# A nanobody interface on a DUF3168 domain-containing protein from an Oscillospiraceae bacterium

## The chemical problem of the site

The target is a DUF3168 domain-containing protein from an Oscillospiraceae bacterium, and the binder is a nanobody, a single antibody domain that reaches its target mainly through three loops, CDR1, CDR2 and CDR3. The site is awkward because it is chemically mixed. Target strands present the aromatic rings of Phe36, Phe63 and Phe112 beside the polar side chains of Gln38, Gln61, Gln105, Asn108 and His110. Target loops add greasy Phe30, Pro32 and Pro64, polar Asn106, and the acids Glu41 and Asp67. A binder has to cover the greasy parts without leaving the polar groups between them unpaired.

No experiment stands behind this account: the structures and the effects on binding are all computed by models. Residues are numbered sequentially along each chain as shown, not by an antibody scheme.

Target sequence: MVNDIIQGISAAAATVKNVAFYDSEAEQEFNPPCFFVQPLELDTVPQIMGQEMRMQPFDLQYFPANDEGRNSLYDLAEQLVPILRVLTLQSGQKIRGSNIKYAVQNGNLHLFVNYNVILRPSEETPQMMENLTQDQEVKE

Starting nanobody sequence: QVQLQESGGGLVQPGGSLRLSCAASGSDFSSLELGWYRQPPGKQREWVATIFFNGYTRYADSVKGRFAISRDNAKNTVYLQMNDLKPEDTAVYYCNAFRGLRDSWGQGTQVTVSS

Structure prediction before any mutation:
């Protein structure tokens, strides 16, 4: 399930900027400009009626080319936010992103977004749920 | 929950060298994005260098070719080798560890470049 979301993020990012895309299992040196995505520590939410909802956060980084400045990174973030609000998975399923924030840190653009998944209590296959999405204030 | 401690600062003449160290504890060091920042007197903290988990490095333009960041995952330590130091490099240098929405900062170490 996390890999399906990573593929969805990759496809969405490519519509805005078509550069190399790496995930947390990449062993080779990054070749900027590029994207990098990693899932972050998962907070387990309480079960309701035997179901567990997982709020899965991601950090989508953009490694700029040497000639890209801070304003260019903010412009990219503003293009990415609406795309990440509704992610289309490889299956065609749409999922909603929430708690979207971005900042320029360590020389990169960081864009944080959550996607909620439902974990069944007696099955191994998580299901994705359409979430009530609230647009988050974008800062920097 | 990462704890960071810098060392290696001091007084040095222009053209000199220093090596800063930052020891980390309390987390999976190998997964951290590690960096150095500095705060010159009377100015805002500014980014200096970053090293990623896979060894990829980035530098601010003002330090390229003079500074080198490295990491030793076995010792949970990140280093900043500073060569050809200039008076404008005078600052408090901070180690940073970043993962997710959280970052951690050390207490800082003073570097003073003066004749």
């Amino acid at each position: 399930m996390v890999n399906d979301i990573i593929q969805g993020i990759s496809a969405a990012a490519a519509t805005v900027k078509n550069v190399a895309f790496y995930d947390s299992e990449a062993e080779q040196e990054f070749n900027p400009p590029c994207f990098f995505v990693q899932p972050l520590e998962l907070d387990t939410v309480p079960q309701i009626m035997g179901q567990e909802m997982r709020m899965q956060p991601f950090d989508l980084q953009y490694f700029p080319a040497n000639d890209e400045g801070r304003n260019s990174l903010y412009d990219l973030a503003e293009q990415l936010v609406p795309i990440l609000r509704v992610l289309t998975l490889q299956s065609g399923q749409k999922i909603r992103g929430s708690n979207i924030k971005y900042a320029v840190q360590n020389g990169n653009l960081h864009l944080f977004v959550n996607y909620n998944v439902i974990l069944r209590p007696s099955e191994e296959t998580p299901q994705m749920m359409e979430n009530l999405t609230q647009d988050q204030e974008v800062k920097e | 929950q990462v704890q960071l401690q810098e060392s290696g600062g001091g007084l040095v003449q222009p053209g000199g060298s220093l090596r800063l160290s930052c020891a980390a504890s309390g987390s999976d060091f190998s997964s951290l994005e590690l960096g150095w920042y500095r705060q010159p007197p009377g100015k805002q903290r500014e980014w200096v260098a970053t090293i990623f988990f896979n060894g990829y490095t980035r530098y601010a333009d003002s330090v390229k070719g003079r500074f080198a960041i490295s990491r030793d995952n076995a010792k949970n330590t990140v280093y900043l080798q500073m060569n050809d130091l200039k008076p404008e490099d005078t600052a408090v240098y901070y180690c940073n560890a970043f993962r997710g929405l959280r970052d951690s900062w050390g207490q800082g170490t003073q570097v003073t470049v003066s004749s």

In the starting model, CDR2 covers the greasy patch: Phe52 lies against target Phe63 and Asn108, Phe53 against Phe36, Asn54 against Phe30, and Tyr56 against Phe30, Pro32 and Phe63. Glu33 in CDR1, Tyr37 and Trp47 in the framework, and Thr50 in CDR2 gather around target Asn106. Phe98 and Leu101 in CDR3 reach the strand that carries Phe112.

Each trial alters the working design, which is the best design so far. A change predicted to improve binding is carried forward; after any other result, the working design stays as it was.

## CDR3 and CDR2 against the target strands

Trial 1 is Phe98→Ser, in CDR3. In the working design, Phe98 spreads over target Gln105, His110 and Phe112. Owing to Phe98→Ser, the complex is predicted to weaken. The model does not place Ser98 reliably, so its new contacts cannot be read. The likely reason is size and polarity: serine is too small and too polar to replace an aromatic ring beside Phe112.

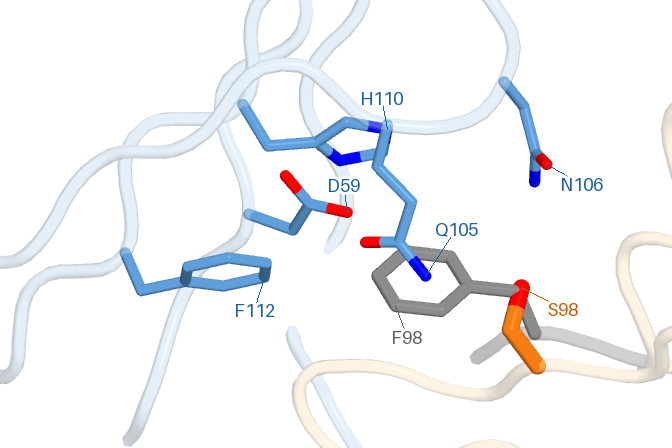
Close-up of Phe98→Ser with target Asp59, Gln105, Asn106, His110 and Phe112; the old side chain is gray, the new one orange and the target's residues blue. The close-ups each come from a single predicted structure, whose polar contacts are dashed; a bond that most other predictions lack is treated as absent in the text.

Trial 2 is Gly100→Ser, also in CDR3. Gly100 has no side chain beyond a hydrogen and only grazes target Leu40 and Phe112. Incorporating Gly100→Ser is expected to reduce affinity. The position of Ser100 is uncertain in the model, and the slight contacts of Gly100 do not explain the loss. One possibility is that the loop needs the freedom or the small size of glycine here.

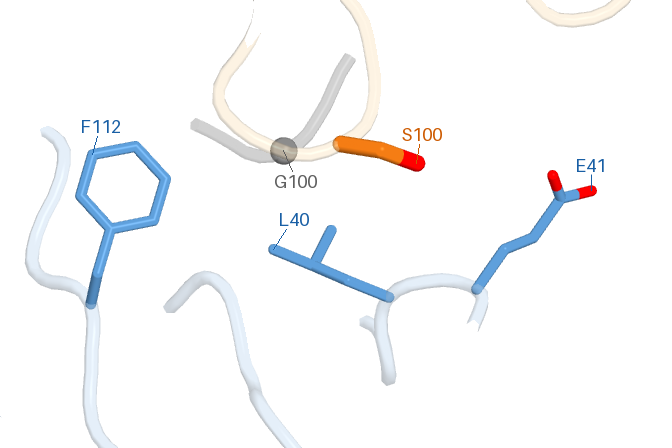
Close-up of Gly100→Ser with target Leu40, Glu41 and Phe112.

Trial 3 is Phe52→Leu, in CDR2. Phe52 rests on target Phe63 and Asn108. Binding of the nanobody after Phe52→Leu is predicted to be worse than that of the working design. No dependable placement of Leu52 is available. Leucine is still greasy but shorter than phenylalanine, so it probably covers less of Phe63.

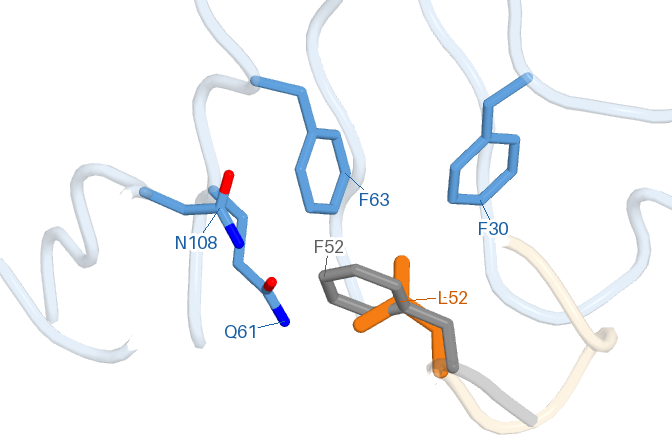
Close-up of Phe52→Leu with target Phe30, Gln61, Phe63 and Asn108.

Trial 4 is Arg99→Gln, in CDR3. Arg99 sits near target Gln38, Pro39, Leu40 and Glu41, touching each of them only lightly. Arg99→Gln vs. the working design, predicted binding: advantage to the working design. Where Gln99 settles is unclear. The change removes a positive charge close to the negative charge of Glu41, which is a plausible source of the loss.

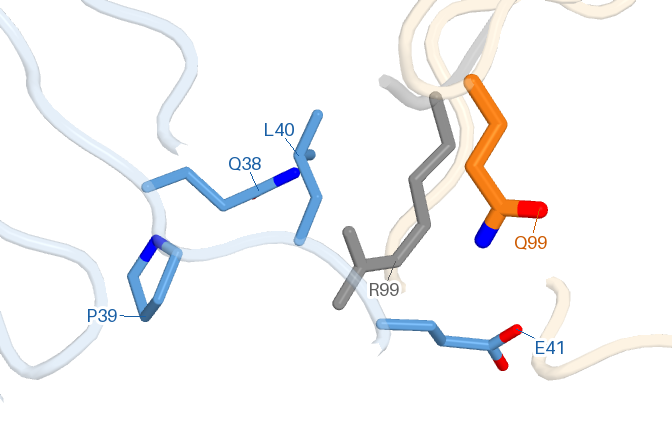
Close-up of Arg99→Gln with target Gln38, Pro39, Leu40 and Glu41.

Trial 5 is Leu101→Trp, near the end of CDR3. Leu101 makes one greasy contact, with target Phe112. Owing to Leu101→Trp, the complex is predicted to strengthen, and Trp101 joins the working design. The new side chain keeps the contact with Phe112 and also lies against Lys101, Tyr102 and Ala103 of the target. The gain probably comes from size: the broad, flat ring system of tryptophan covers more of the strand than leucine can.

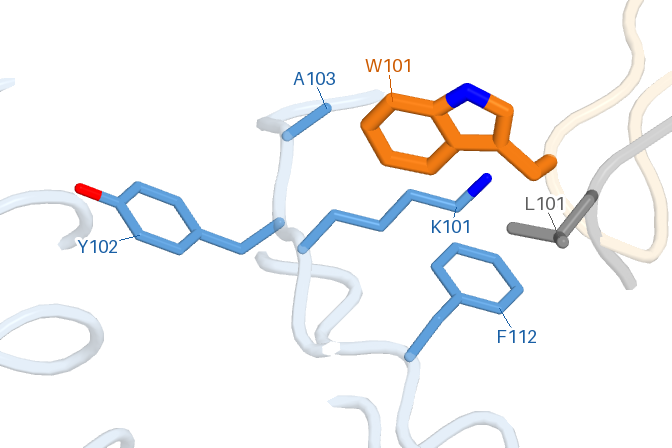
Close-up of Leu101→Trp with target Lys101, Tyr102, Ala103 and Phe112.

## CDR2 at Phe63 and Pro64, and the far end of CDR3

Trial 6 is Phe52→Val + Arg58→Gly, both in CDR2. Phe52 covers target Phe63 and Asn108, while Arg58 lies on Pro64 and its side chain hydrogen-bonds to the backbone of that residue. Incorporating Phe52→Val + Arg58→Gly is expected to reduce affinity by a large margin. Neither new residue has a trustworthy position in the model. Both side chains shrink, and Arg58 loses its charge and its hydrogen-bonding group, so a loss is unsurprising, but the pair cannot show how much each change contributes.

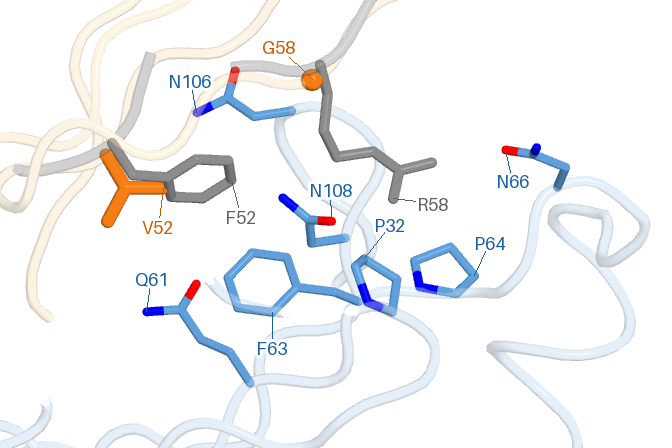
Close-up of Phe52→Val + Arg58→Gly with target Pro32, Gln61, Phe63, Pro64, Asn66, Asn106 and Asn108.

Trial 7 is Asp103→Thr, at the far end of CDR3. Asp103 has only a marginal contact with target Gln105. Binding of the nanobody after Asp103→Thr is predicted to be on par with that of the working design, so Asp103 stays. Thr103 has the same marginal contact with Gln105. A residue that touches so little probably has little to lose.

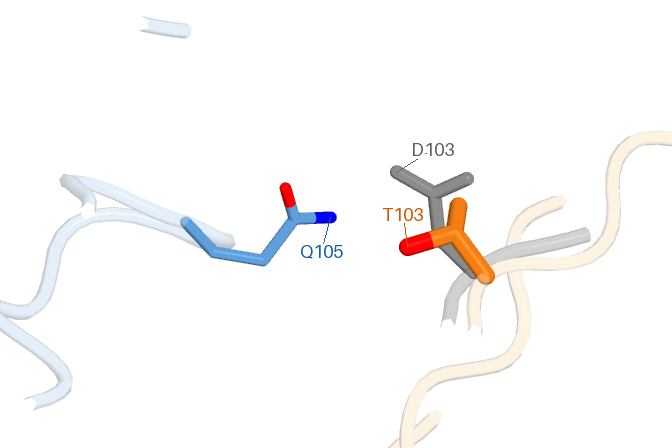
Close-up of Asp103→Thr with target Gln105.

Trial 8 is Phe52→Leu + Arg58→Ile, back in CDR2. The old residues are those of trial 6: Phe52 against target Phe63 and Asn108, and Arg58 on Pro64 with a hydrogen bond to its backbone. Phe52→Leu + Arg58→Ile vs. the working design, predicted binding: large advantage to the working design. The model leaves both new side chains unsettled. Isoleucine is greasy but cannot form arginine's side-chain hydrogen bond, which may add to the loss already predicted for Phe52→Leu alone. Without Arg58→Ile on its own, that remains a guess.

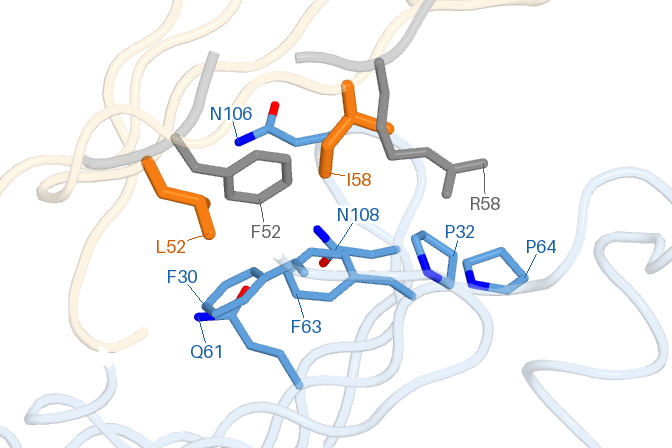
Close-up of Phe52→Leu + Arg58→Ile with target Phe30, Pro32, Gln61, Phe63, Pro64, Asn106 and Asn108.

## The CDR2 patch around Phe30, Pro32 and Phe63

Trial 9 is Phe52→Met, in CDR2. Phe52 still lies against target Phe63 and Asn108. Owing to Phe52→Met, the complex is predicted to strengthen, and Met52 is carried forward. Met52 keeps the contact with Phe63. Nearby, Arg58 gains hydrogen bonds to Asn108 and to the backbone of Gly107, while Asn54 loses its contact with Phe30. Methionine is long, unbranched and flexible, so it may reach Phe63 where leucine falls short, while leaving Arg58 room to bond.

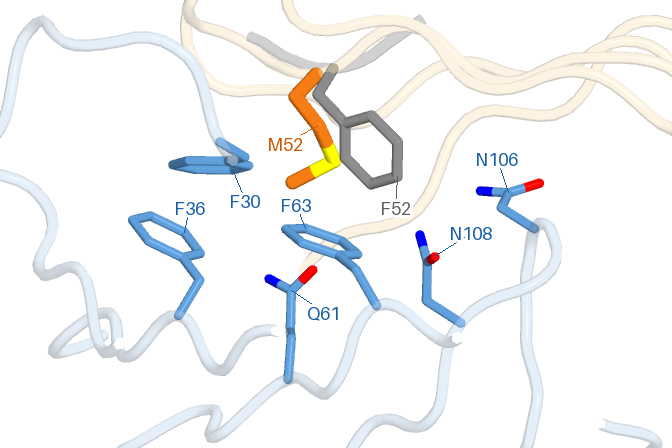
Close-up of Phe52→Met with target Phe30, Phe36, Gln61, Phe63, Asn106 and Asn108.

Trial 10 is Tyr56→Phe, in CDR2. Tyr56 sits on target Phe30, Pro32 and Phe63. The edit keeps the aromatic ring and removes its hydroxyl group. Incorporating Tyr56→Phe is expected to boost affinity, and Phe56 enters the working design. It touches the same three residues. The model shows no hydrogen bond from the old hydroxyl to the target, so the likely benefit is that a polar group no longer has to be buried among greasy neighbors.

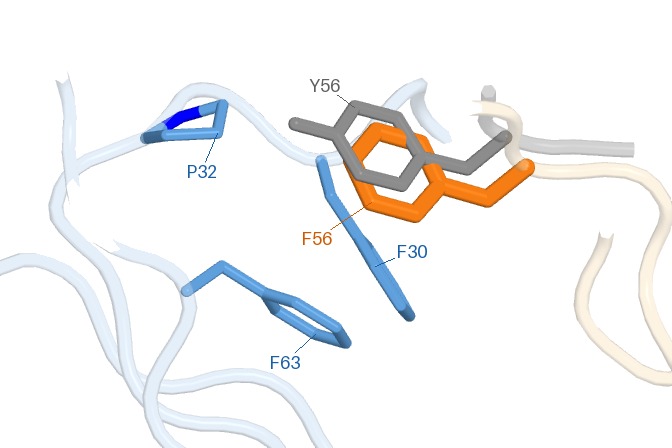
Close-up of Tyr56→Phe with target Phe30, Pro32 and Phe63.

Trial 11 is Phe56→Met, at the same position. Phe56 lies against target Phe30, Pro32 and Phe63. Binding of the nanobody after Phe56→Met is predicted to be worse than that of the working design. Met56 still meets Phe30 and Phe63 but no longer Pro32. Binder Asp61 also moves out of range of the like-charged target Asp67, which should help if anything and so does not explain the loss. A flat aromatic ring seems to suit this patch better than a flexible chain.

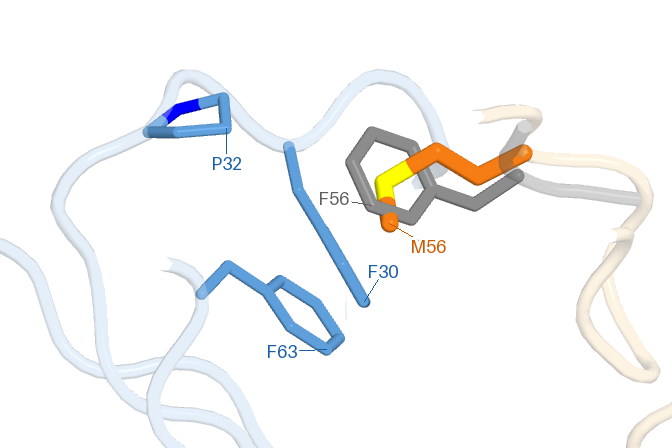
Close-up of Phe56→Met with target Phe30, Pro32 and Phe63.

## Around Asn106, and the charged edge of CDR3

Trial 12 is Thr50→Met + Asp103→Ser, in CDR2 and CDR3. Thr50 lies against target Asn106, and its side chain hydrogen-bonds to that residue's backbone. Asp103, in the current model, forms a salt bridge with target Lys139. Thr50→Met + Asp103→Ser vs. the working design, predicted binding: advantage to the variant, which becomes the working design. Met50 keeps the contact with Asn106 without the hydrogen bond, and Ser103 just reaches Gln105. The gain comes despite two lost polar interactions. The larger, greasier methionine may account for it, but the two changes were not separated.

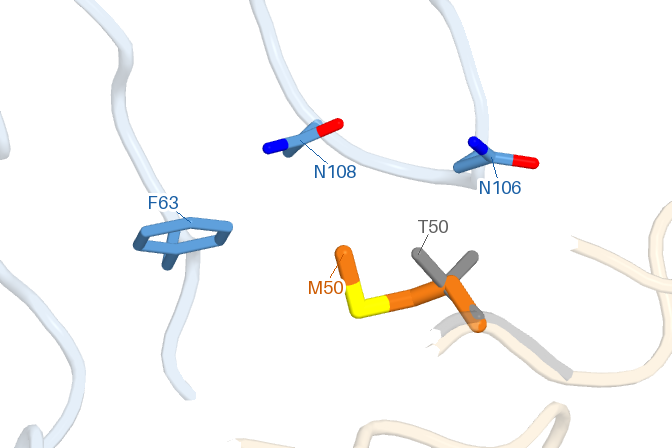
Close-up of Thr50→Met, from the trial that pairs it with Asp103→Ser, with target Phe63, Asn106 and Asn108.

Trial 13 is Arg99→Gly, in CDR3. In the current model, Arg99 hydrogen-bonds to target Gln38 and forms a salt bridge with Glu41. Owing to Arg99→Gly, the complex is predicted to weaken. Gly99 holds no lasting contact with the target. Elsewhere in CDR3, Asn96 loses its hydrogen bond to Gln105 and Phe98 its contact with Phe112, while Trp101 gains one with His110. As with Arg99→Gln, the positive charge opposite Glu41 is gone, which is the simplest explanation for both losses.

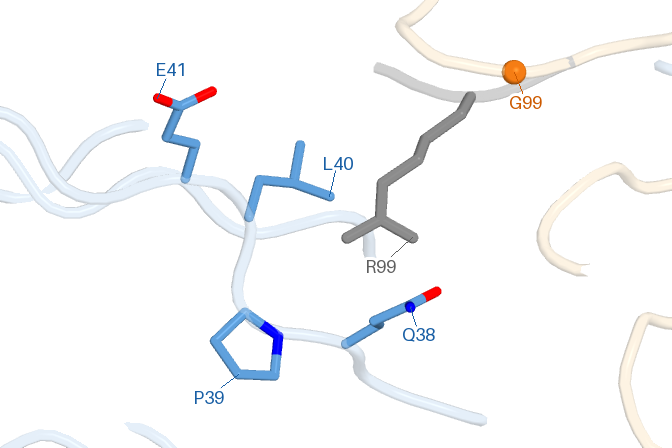
Close-up of Arg99→Gly with target Gln38, Pro39, Leu40 and Glu41.

## CDR1 beneath the centre of the interface

Trial 14 is Glu33→Tyr, in CDR1. Glu33 hydrogen-bonds to target Asn106 and His110 and also lies against Asn106. Incorporating Glu33→Tyr is expected to reduce affinity. Tyr33 turns to other partners, with hydrogen bonds to Gln38 and Gln61 and contacts with Gln61 and His110. Met52 now also meets Phe30, and Phe53 meets Gln38, but Arg99 loses its hydrogen bond to Gln38. The new contacts are numerous, yet they do not appear to make up for the acid's polar pairing with Asn106 and His110.

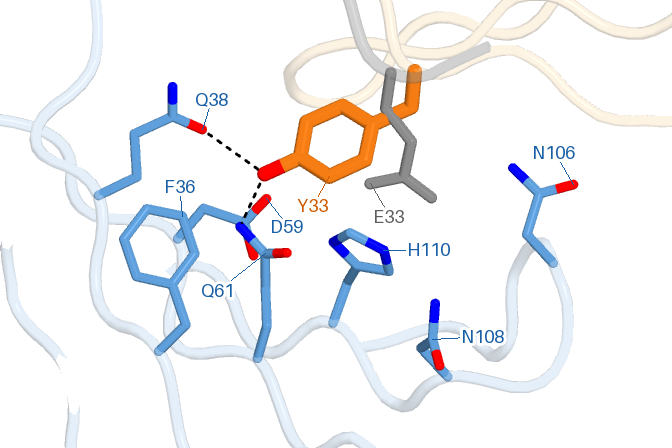
Close-up of Glu33→Tyr with target Phe36, Gln38, Asp59, Gln61, Asn106, Asn108 and His110.

Trial 15 is Gly35→Leu, also in CDR1. Gly35 merely brushes target Asn106. Binding of the nanobody after Gly35→Leu is predicted to be far worse than that of the working design. Leu35 brushes Asn106 just as lightly, but its neighbors change. Glu33 loses its contact with Asn106 and its hydrogen bond to His110, and Tyr37 loses its hydrogen bond to the backbone of Asn106. Met52 and Phe53 gain contacts with Phe30, and Trp101 gains a hydrogen bond to Asp59. Leucine's bulk probably disturbs the residues around it.

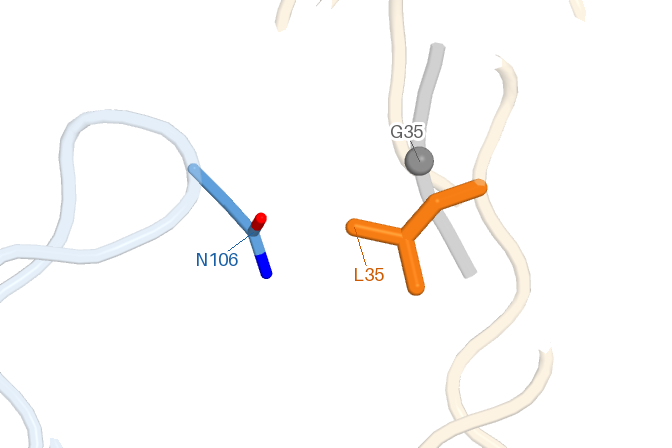
Close-up of Gly35→Leu with target Asn106.

## The best design and its interface

The overall best is the working design set in trial 12. It carries Thr50→Met, Phe52→Met, Tyr56→Phe, Leu101→Trp and Asp103→Ser, and it is predicted to bind far better than the starting nanobody.

Final nanobody sequence: QVQLQESGGGLVQPGGSLRLSCAASGSDFSSLELGWYRQPPGKQREWVAMIMFNGFTRYADSVKGRFAISRDNAKNTVYLQMNDLKPEDTAVYYCNAFRGWRSSWGQGTQVTVSS

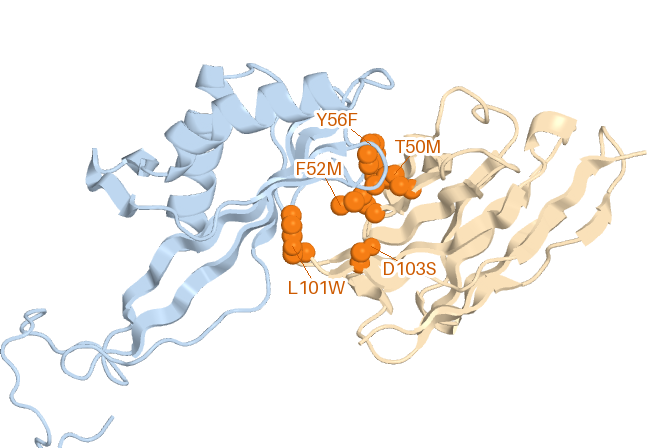
The whole final complex, with the target pale blue, the binder pale orange and the side chains that differ from the start shown as orange spheres.

## What this target wants from a binder

The predictions favor a greasy CDR2 face. Position 56 calls for a flat aromatic ring without a hydroxyl, set against target Phe30, Pro32 and Phe63. Position 52 favors a long, flexible methionine on Phe63; phenylalanine is second best and leucine is worse. Arg58 is best kept, although it was changed only alongside position 52, so its own share is unknown.

In CDR3, the predictions favor large aromatic side chains at 98 and 101, both reaching Phe112, and a positive charge at 99 facing Glu41. Gly100 is best left alone, for reasons the contacts do not settle. Position 103 tolerates threonine in place of aspartate. Methionine at 50 with serine at 103 is favored as a pair, with the credit undivided.

Around Asn106, the predictions favor an acid at 33, which also pairs with His110, and a bare glycine at 35. What to avoid, then, is small or polar replacements for the aromatic anchors, loss of the charge at 99, and bulk at 35. One feature remains untested: binder Asp61 sits close to the like-charged target Asp67 in the final model.